# An antibody Fv against Sm D2, change by change

The starting Fv covered the C-terminal strand and tail of Sm D2, along with parts of the neighbouring strands and a helix. This surface mixed hydrophobic side chains with exposed backbone and several basic residues. The target, from Taphrinomycotina, is a core protein of spliceosomal small nuclear ribonucleoproteins.

Target sequence: MADLVNKPKGELTEAELARLEEYEFSSGPLSVLQQAVKNHDQVLINCRNNKKLLARVKAFDRHSNMVLENVKEMWTERRKTSSGKKGKPINRDRFISKMFLRGDGVVLVVRIPS

Starting Fv: VH: EVQLQQSGPELEKPGASVKISCMASGYDFTNYLMNWVKQSNGKSLEWIGNILPDVDLIRYNQKFKDKATLTVDKSSSTAYMQLKSLTSEDSAVYYCARRELERNPISNPEYWGQGTSVTVSS VL: DIVMTQSPATLSVTPGDRVSLSCRASQSIDNNLHWYQQKSHESPRLLIKYTLNSGIPSRFSGSGSGSDFTLSINSVEPEDVGVYYCQNPKVLPTTFGSGTKLEIK

Backbone model:
């Protein structure tokens, strides 16, 4: 497997490309998502819009696009005071039964183990 | 250096309640899963539940759902477990344990408190 | 709940022996198994997380998958005395085996 990872993809056979893809999903950066789906674990996702998602991953692809279920979306708002200073942060959340998340909006995914 | 310091031994009567503390230091308390484990007779280990303070996630073993209540105080980096309606079956050593969230499959270690002995007289 | 069955309950050995501790899950947990060591008057210590060996003496190794798992110690040392627990970390509620006590003759 190590020799396939180091070869240019243009030099790989069809069978070698399939093996490399399987390796990337089982051992590479996407293994967190694969284990979460396999084990039915919740994940915590930090998004580029400064929101966090606590969810179960129904499906995902190599670009981290995800179909999520039972999503708790969380964020923090600051109210403006009458003096124009930022007030205390206020934690907000909402429930989303199912959603699609584009991979380009993902900063970090961590699996919450059972 | 990561440390989990639990409160001292408890001796209680049947029907009472007890609240065990687990004070965390040396890491960002809110970003890690805090587990609670019961050890009876110095052998049997049972998972009670866990709490992730960052997102208010609390999960219970169904066996302990009506016995234990897990809370945290983020400002003091302290986790609590309250046991109610104590019986002799609740006499055990109780541990808190920090478990890592899986961002790195190789990541280790796991840290445990020293344990809190609860004895229920009958 | 997934029941974790460990055998033997007690294992008496001589330093230098090669030993194997068995753990069986009542359903497949794939390769999702943790092993813990608990020495007298101490908290449990994680030895093996999943099938990976990290931060432990090289004489310890874990093997198996599905429902049958083994912890091997290729040369037992006196400091290895204690109780060893396997854990299903995959399916809630996470469950532990009843333990194997390792002792020196």
């Amino acid at each position: 497997m190590a020799d396939l990872v180091n070869k240019p993809k243009g030099e790989l056979t069809e069978a070698e490309l399939a093996r490399l893809e399987e390796y990337e999903f089982s051992s590479g950066p996407l293994s967190v998502l694969q284990q979460a789906v396999k084990n039915h674990d919740q994940v915590l996702i930090n998004c580029r819009n400064n929101k966090k998602l606590l969810a179960r991953v129904k499906a995902f692809d190599r670009h981290s696009n995800m179909v999520l279920e039972n999503v708790k979306e969380m964020w923090t708002e600051r109210r403006k005071t009458s003096s124009g200073k930022k007030g205390k942060p206020i934690n907000r959340d909402r429930f989303i039964s199912k959603m699609f998340l584009r991979g380009d909006g993902v900063v970090l995914v961590v699996r919450i183990p059972s | 250096e990561v440390q989990l310091q639990q409160s001292g031994p408890e001796l209680e009567k049947p029907g009472a309640s007890v609240k065990i503390s687990c004070m965390a230091s040396g890491y960002d308390f809110t970003n890690y899963l805090m587990n609670w484990v019961k050890q009876s007779n110095g052998k049997s280990l049972e998972w009670i539940g866990n709490i992730l303070p960052d997102v208010d996630l609390i999960r219970y073993n169904q066996k302990f759902k009506d016995k234990a209540t897990l809370t945290v105080d983020k400002s003091s980096s302290t986790a609590y477990m309250q046991l109610k309606s104590l019986t002799s079956e609740d006499s055990a050593v109780y541990y808190c344990a920090r478990r890592e969230l899986e961002r790195n499959p190789i990541s280790n270690p796991e840290y445990w408190g020293q344990g809190t002995s609860v004895t229920v007289s009958s | 709940d997934i029941v974790m069955t460990q055998s033997p309950a007690t294992l008496s050995v001589t330093p230098g022996d090669r030993v194997s501790l068995s753990c069986r899950a009542s359903q497949s947990i794939d390769n999702n198994l943790h092993w813990y060591q608990q020495k007298s008057h101490e908290s449990p210590r994680l030895l093996i997380k999943y099938t990976l060996n990290s931060g432990i003496p090289s004489r310890f190794s874990g093997s198996g998958s599905g429902s049958d798992f083994t912890l091997s110690i290729n040369s037992v040392e006196p400091e290895d005395v204690g109780v060893y627990y396997c854990q299903n970390p995959k399916v809630l509620p996470t469950t532990f085996g009843s333990g194997t006590k390792l002792e020196i003759k």

Nothing was tested at the bench, so every structure and binding outcome here is a model's prediction. Numbering runs sequentially along each chain. Each variant was built on and compared with the reference, meaning the best design up to that point.

## Around the target's C-terminal strand

The way I see it, heavy Leu101Gly/Glu102Arg was a predicted loss for binding. Leu101 had packed against target Val110 and Ile112, while Glu102 held target Arg111 through a salt bridge and a backbone hydrogen bond. The variant had no reliable pose, but removing a hydrophobic side chain and facing arginine with arginine were both plausible costs.

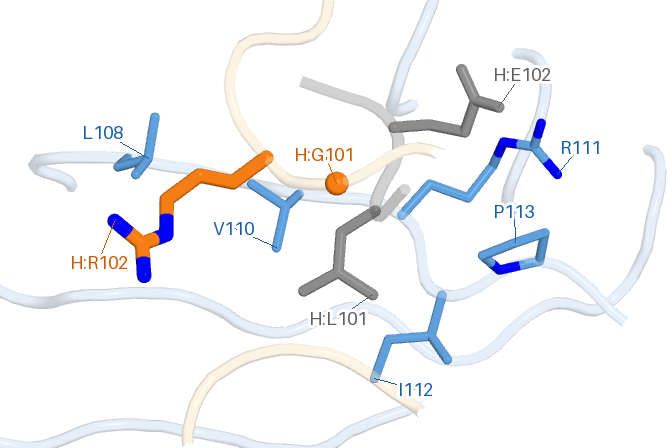
Heavy Leu101Gly/Glu102Arg overlaid on the earlier pose near target Val110, Arg111 and Ile112, with old side chains gray, new ones orange and target residues blue. These views use one predicted model apiece and draw its polar contacts as dashes; the text goes by what most predictions agree on, which may be fewer bonds.

Relative to the reference, heavy Leu57Phe/Glu102Gln with light Tyr50Glu made the modelled interaction weaker. Leu57 had touched target Ile112, and both Glu102 and Tyr50 had bonded to target Arg111. The model could not place this variant confidently, so the new acid on the light chain did not appear to compensate.

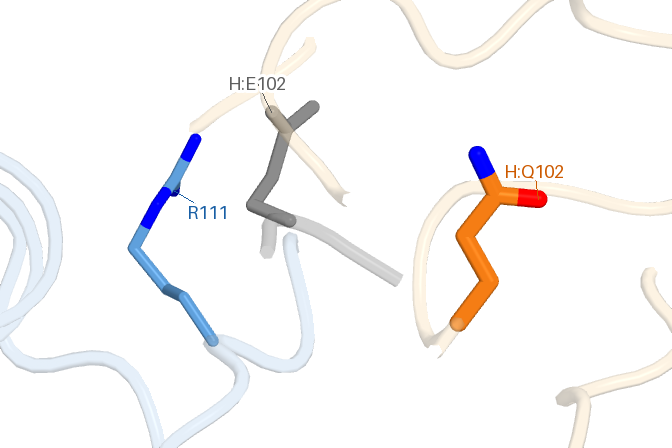
Heavy Glu102Gln overlaid on the earlier pose beside target Arg111.

Heavy Arg59Lys/Arg103Leu was assessed against the reference, and its predicted binding was judged worse. Arg59 had hydrogen-bonded to the backbone of target Pro113, and Arg103 had rested on target Val110. Lysine kept the charge and leucine offered a nonpolar surface, but neither has arginine's reach, and no dependable pose emerged.

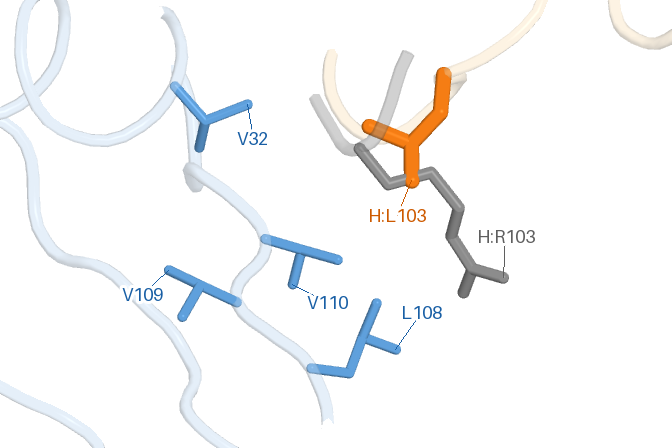
Heavy Arg103Leu overlaid on the earlier pose near target Val32, Leu108 and Val110.

The computed effect of heavy Glu102Asp with light Tyr50Asn/Leu92Ile was reduced engagement. Both partners of target Arg111 became shorter, and the leucine against target Ser114 changed shape. Lost reach was a possible cause, though the pose was too uncertain to tell.

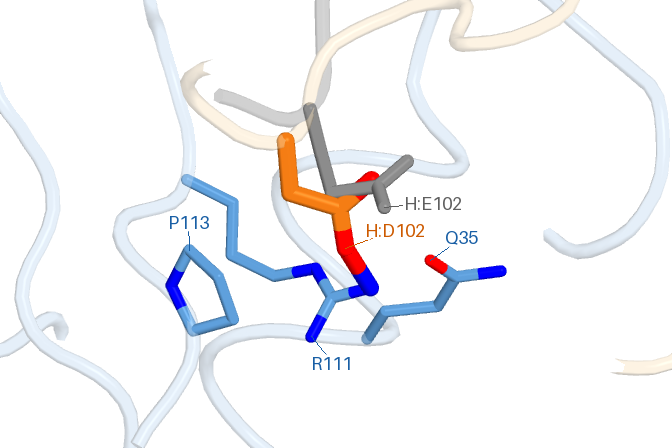
Heavy Glu102Asp with target Gln35, Arg111 and Pro113.

Heavy Arg99Ile/Arg103Lys with light Tyr50Ala produced looser predicted binding than the reference. Arg99 had packed on target Pro113 and bonded to the backbone of target Ser114. Isoleucine's side chain could not make that bond, nor could alanine replace Tyr50's bond to target Arg111. With no trustworthy pose, the starting design remained the reference.

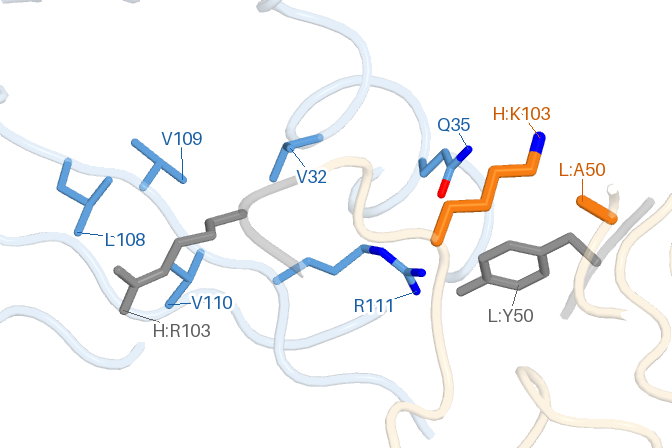
Heavy Arg103Lys and light Tyr50Ala overlaid on the earlier pose near target Val32, Gln35, Val110 and Arg111.

## The rim of the interface and the target's tail

As a result of heavy Asn104Tyr/Pro109Ser with light Ser54Leu, predicted affinity rose sharply. None of these positions had made a steady contact. Tyr104 now lay against target Gly28 and Pro29 and hydrogen-bonded to the backbone of target Ser27, while Ser109 and light Leu54 stayed clear of the target.

Glycine and proline offer a surface that suits an aromatic ring, so I suspect the tyrosine mattered most, although it was not tested alone. Elsewhere, heavy Val55 picked up target Leu54, and heavy Glu102 gained packing on target Pro113 but lost its salt bridge. Light Lys90 lost its bond to target Ser114. All three changes entered the new reference.

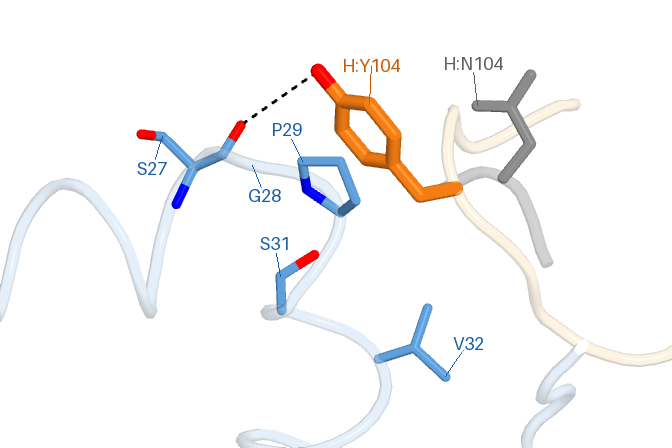
Heavy Asn104Tyr with target Ser27, Gly28 and Pro29.

To my reading, heavy Leu33Pro with light Tyr50Leu/Leu92Ile was a large predicted loss. Leu33 had packed against target Ile112 and Pro113. Proline could have stripped that packing and distorted CDR-H1, while leucine could not keep Tyr50's hydrogen bond. No convincing pose was found.

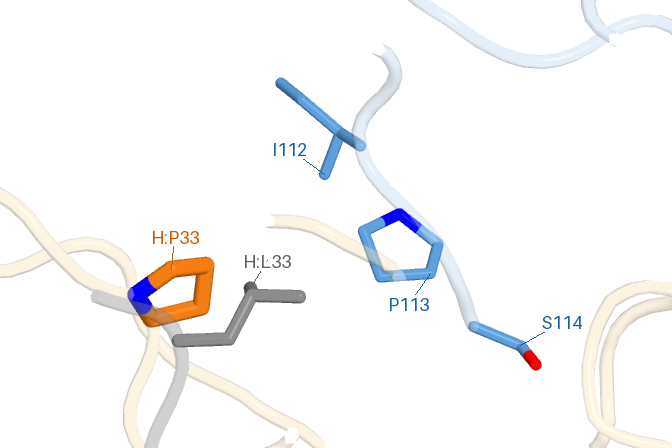
Heavy Leu33Pro overlaid on the earlier pose near target Ile112, Pro113 and Ser114.

Against the reference, heavy Asn50Met/Glu100Leu made the modelled interaction much weaker. Both original residues had only grazed target Pro113, with Asn50 also brushing target Ser114. Such faint contacts did not explain the size of the drop, and the variant had no reliable pose.

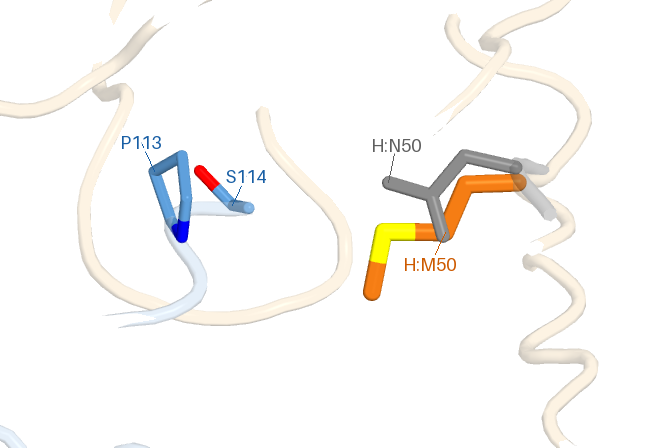
Heavy Asn50Met overlaid on the earlier pose near target Pro113 and Ser114.

Heavy Glu102Ala/Tyr104Asn with light Pro89Val was compared next, and its predicted binding was judged worse. The pose shifted, leaving Ala102 and Asn104 without steady contacts. Val89 only skimmed target Ser114, where Pro89 had made a backbone hydrogen bond. New contacts, including a salt bridge from light Asp30 to target Lys38, apparently fell short of replacing these.

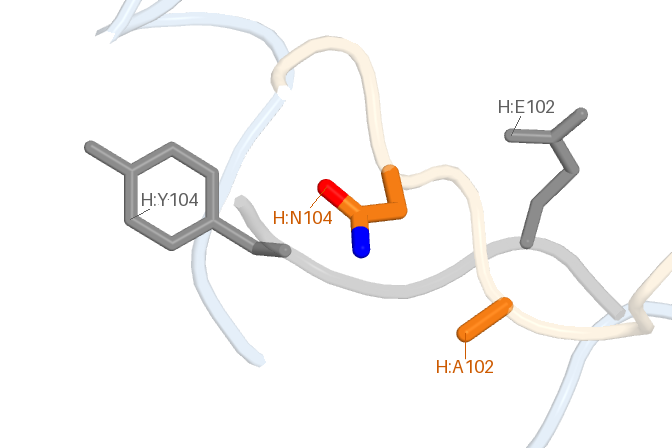
Heavy Glu102Ala/Tyr104Asn, with the old binder overlaid on the new pose and no target residue near enough to draw.

## CDR-H2 and the two CDR3 loops

The computed effect of heavy Asp54Lys with light Pro89Ile was improved engagement. Lys54 packed against target Lys52 in place of Asp54's salt bridge, a trade that charge alone would not favor. Ile89 kept the backbone bond to target Ser114, and light Lys90 regained its own while leaving target Asn39. Better seating of the tail may have helped, but neither change was isolated. Both were carried into the reference.

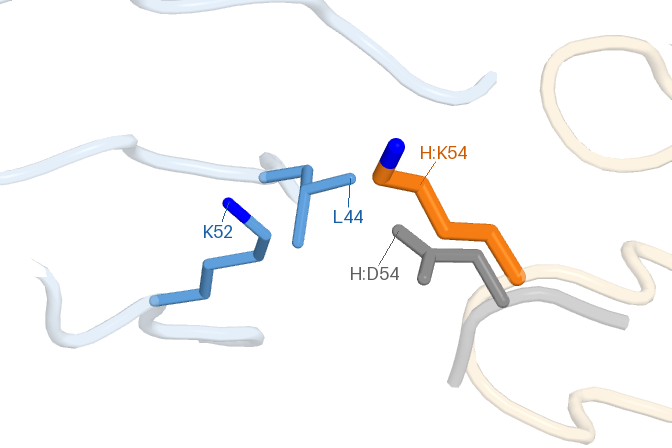
Heavy Asp54Lys with target Leu44 and Lys52.

Heavy Glu102Arg/Tyr104His, set against this reference, produced far looser predicted binding. Arg102 hardly reached target Arg111, and His104 did not hold the Gly28 and Pro29 patch on the target. The pose moved, costing CDR-H2 packing on target Lys52, Met74 and Ile112, although heavy Arg59 found new hydrogen bonds. In this setting, histidine's smaller, more polar ring did not stand in for tyrosine.

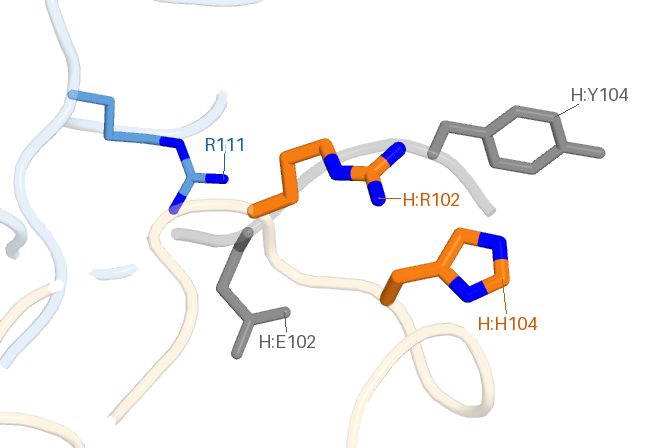
Heavy Glu102Arg/Tyr104His near target Arg111, with the old binder overlaid on the new pose.

With heavy Glu102Leu/Tyr104Asn, a great deal of predicted affinity was lost. This replaced the residue pairing with target Arg111 and the ring over target Gly28 and Pro29. Leucine could in principle keep a backbone bond, but no credible pose emerged to show it.

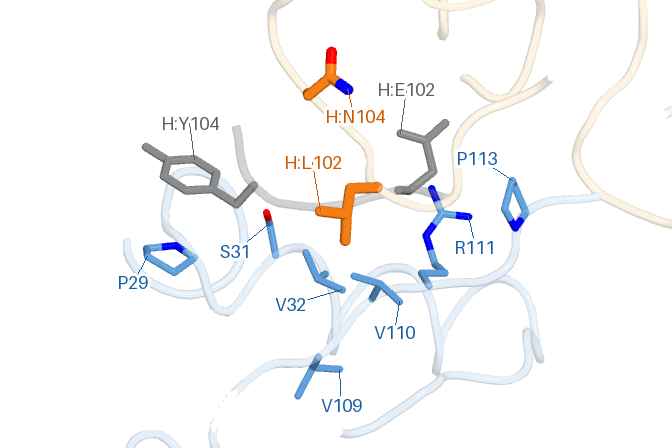
Heavy Glu102Leu/Tyr104Asn overlaid on the earlier pose near target Pro29, Val32 and Arg111.

As I see it, heavy Arg99Gln with light Ile89Arg was a predicted gain. Gln99 kept the hydrogen bond to the backbone of target Ser114 but gave up packing on target Pro113. Arg89 bonded to the Ser114 backbone through its side chain, where Ile89 had used its main chain. In effect, an arginine moved from heavy to light, perhaps giving a better approach to the tail. This pair became part of the reference.

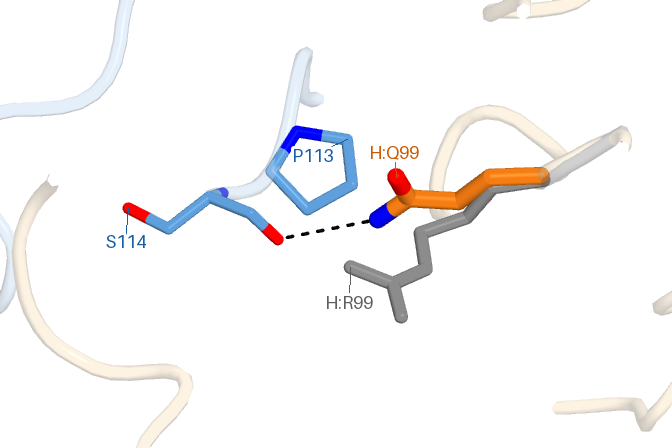
Heavy Arg99Gln with target Pro113 and Ser114.

Relative to that reference, heavy Gln99Arg/Tyr104Asn made the modelled interaction far weaker. Both changes restored starting residues. Arg99 still bonded to target Ser114, but Asn104 lost the packing on target Gly28 and Pro29, and a regained salt bridge from light Asp30 to target Lys38 did not rescue the variant. Since Arg99 had served in earlier references, the missing ring seemed the likelier cause.

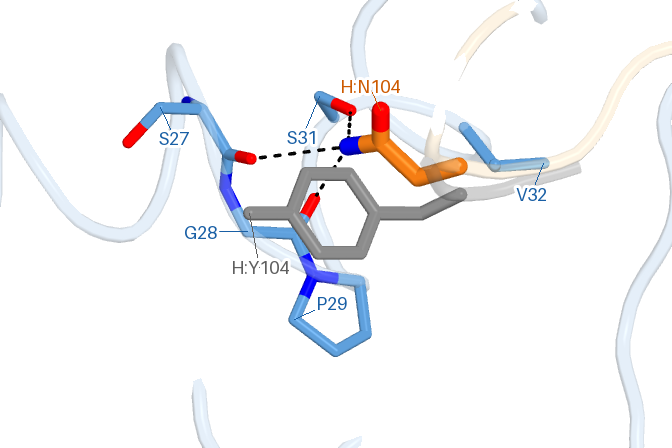
Heavy Tyr104Asn with target Ser27, Gly28 and Pro29.

## The light chain near the target's helix and strand

Heavy Tyr104Gln with light Asn32Arg was weighed against the reference, and its predicted binding was judged worse. Gln104 touched target Ser27 and Gly28 but missed Pro29. Arg32 swapped a hydrogen bond with target Asn39 for one with target Gln35, and brought positive charge close to target Arg111. Either the lost ring or the repulsion could have been responsible.

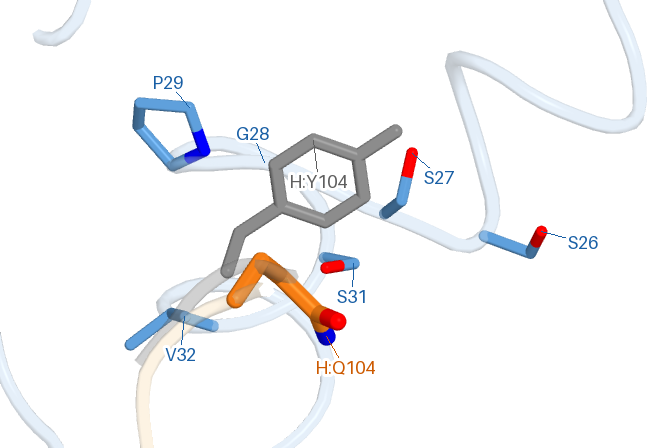
Heavy Tyr104Gln with target Ser27, Gly28 and Pro29.

The computed effect of heavy Leu101Arg with light Tyr50Glu/Arg89Leu was greatly reduced engagement. It put a charge where leucine had packed on target Val110 and Ile112, and replaced the side chains donating or accepting hydrogen bonds at target Arg111 and Ser114. Without a dependable pose, their costs could not be separated.

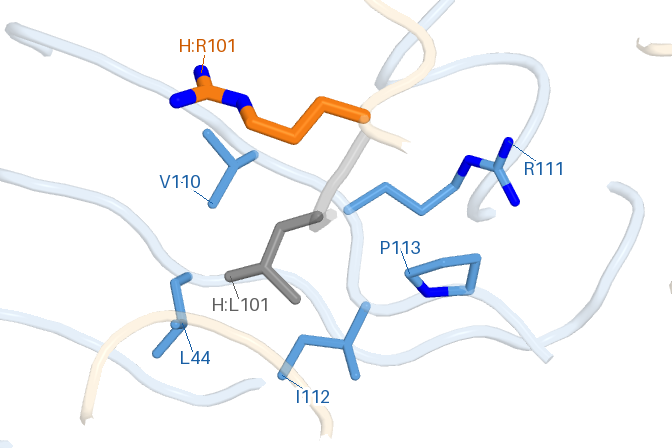
Heavy Leu101Arg overlaid on the earlier pose near target Val110, Arg111 and Ile112.

Light Tyr50Phe/Leu92Ile produced looser predicted binding than the reference. Ile92 still packed against target Ser114, whereas Phe50 lost the hydrogen bond to target Arg111 and made only faint contact. That pointed to the tyrosine hydroxyl, though a cost from Ile92 remained possible.

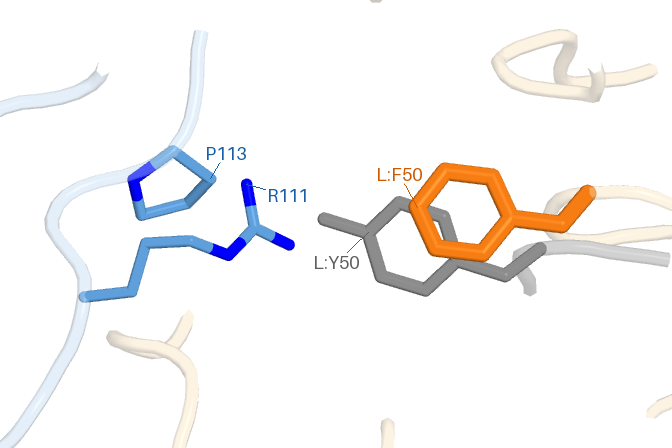
Light Tyr50Phe with target Arg111 and Pro113.

## What the predictions favor on this surface

The best design carried heavy Asp54Lys/Arg99Gln/Asn104Tyr/Pro109Ser and light Ser54Leu/Pro89Arg. It had a confidently modelled interface and was predicted to bind far better than the start.

Final Fv: VH: EVQLQQSGPELEKPGASVKISCMASGYDFTNYLMNWVKQSNGKSLEWIGNILPKVDLIRYNQKFKDKATLTVDKSSSTAYMQLKSLTSEDSAVYYCARQELERYPISNSEYWGQGTSVTVSS VL: DIVMTQSPATLSVTPGDRVSLSCRASQSIDNNLHWYQQKSHESPRLLIKYTLNLGIPSRFSGSGSGSDFTLSINSVEPEDVGVYYCQNRKVLPTTFGSGTKLEIK

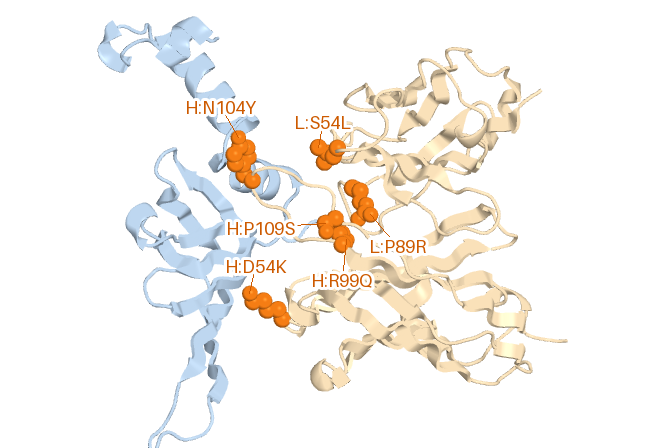
The final complex, with the target pale blue, the binder pale orange and side chains that differ from the start as orange spheres.

Because changes always came in groups, the preferences at single positions are inferences. The predictions favor hydrophobic cover for target Val110, Ile112 and Pro113, supplied by heavy Leu33, Leu52, Leu57 and Leu101 and the long side chain of heavy Arg103. Heavy Val55 extends that cover to target Leu44, Leu54 and Met74. They also favor tyrosine at heavy 104 over target Gly28 and Pro29, since every variant that replaced it fared worse.

The polar contacts call for heavy Glu102 and light Tyr50 at target Arg111, and for hydrogen-bond donors such as heavy Arg59, heavy Gln99 and light Arg89 along the backbone of the target's tail. Salt bridges appear less essential, as the best design did without those of the start. The predictions argue against glycine or arginine at heavy 101, positive charge beside target Arg111, and the loss of either tyrosine.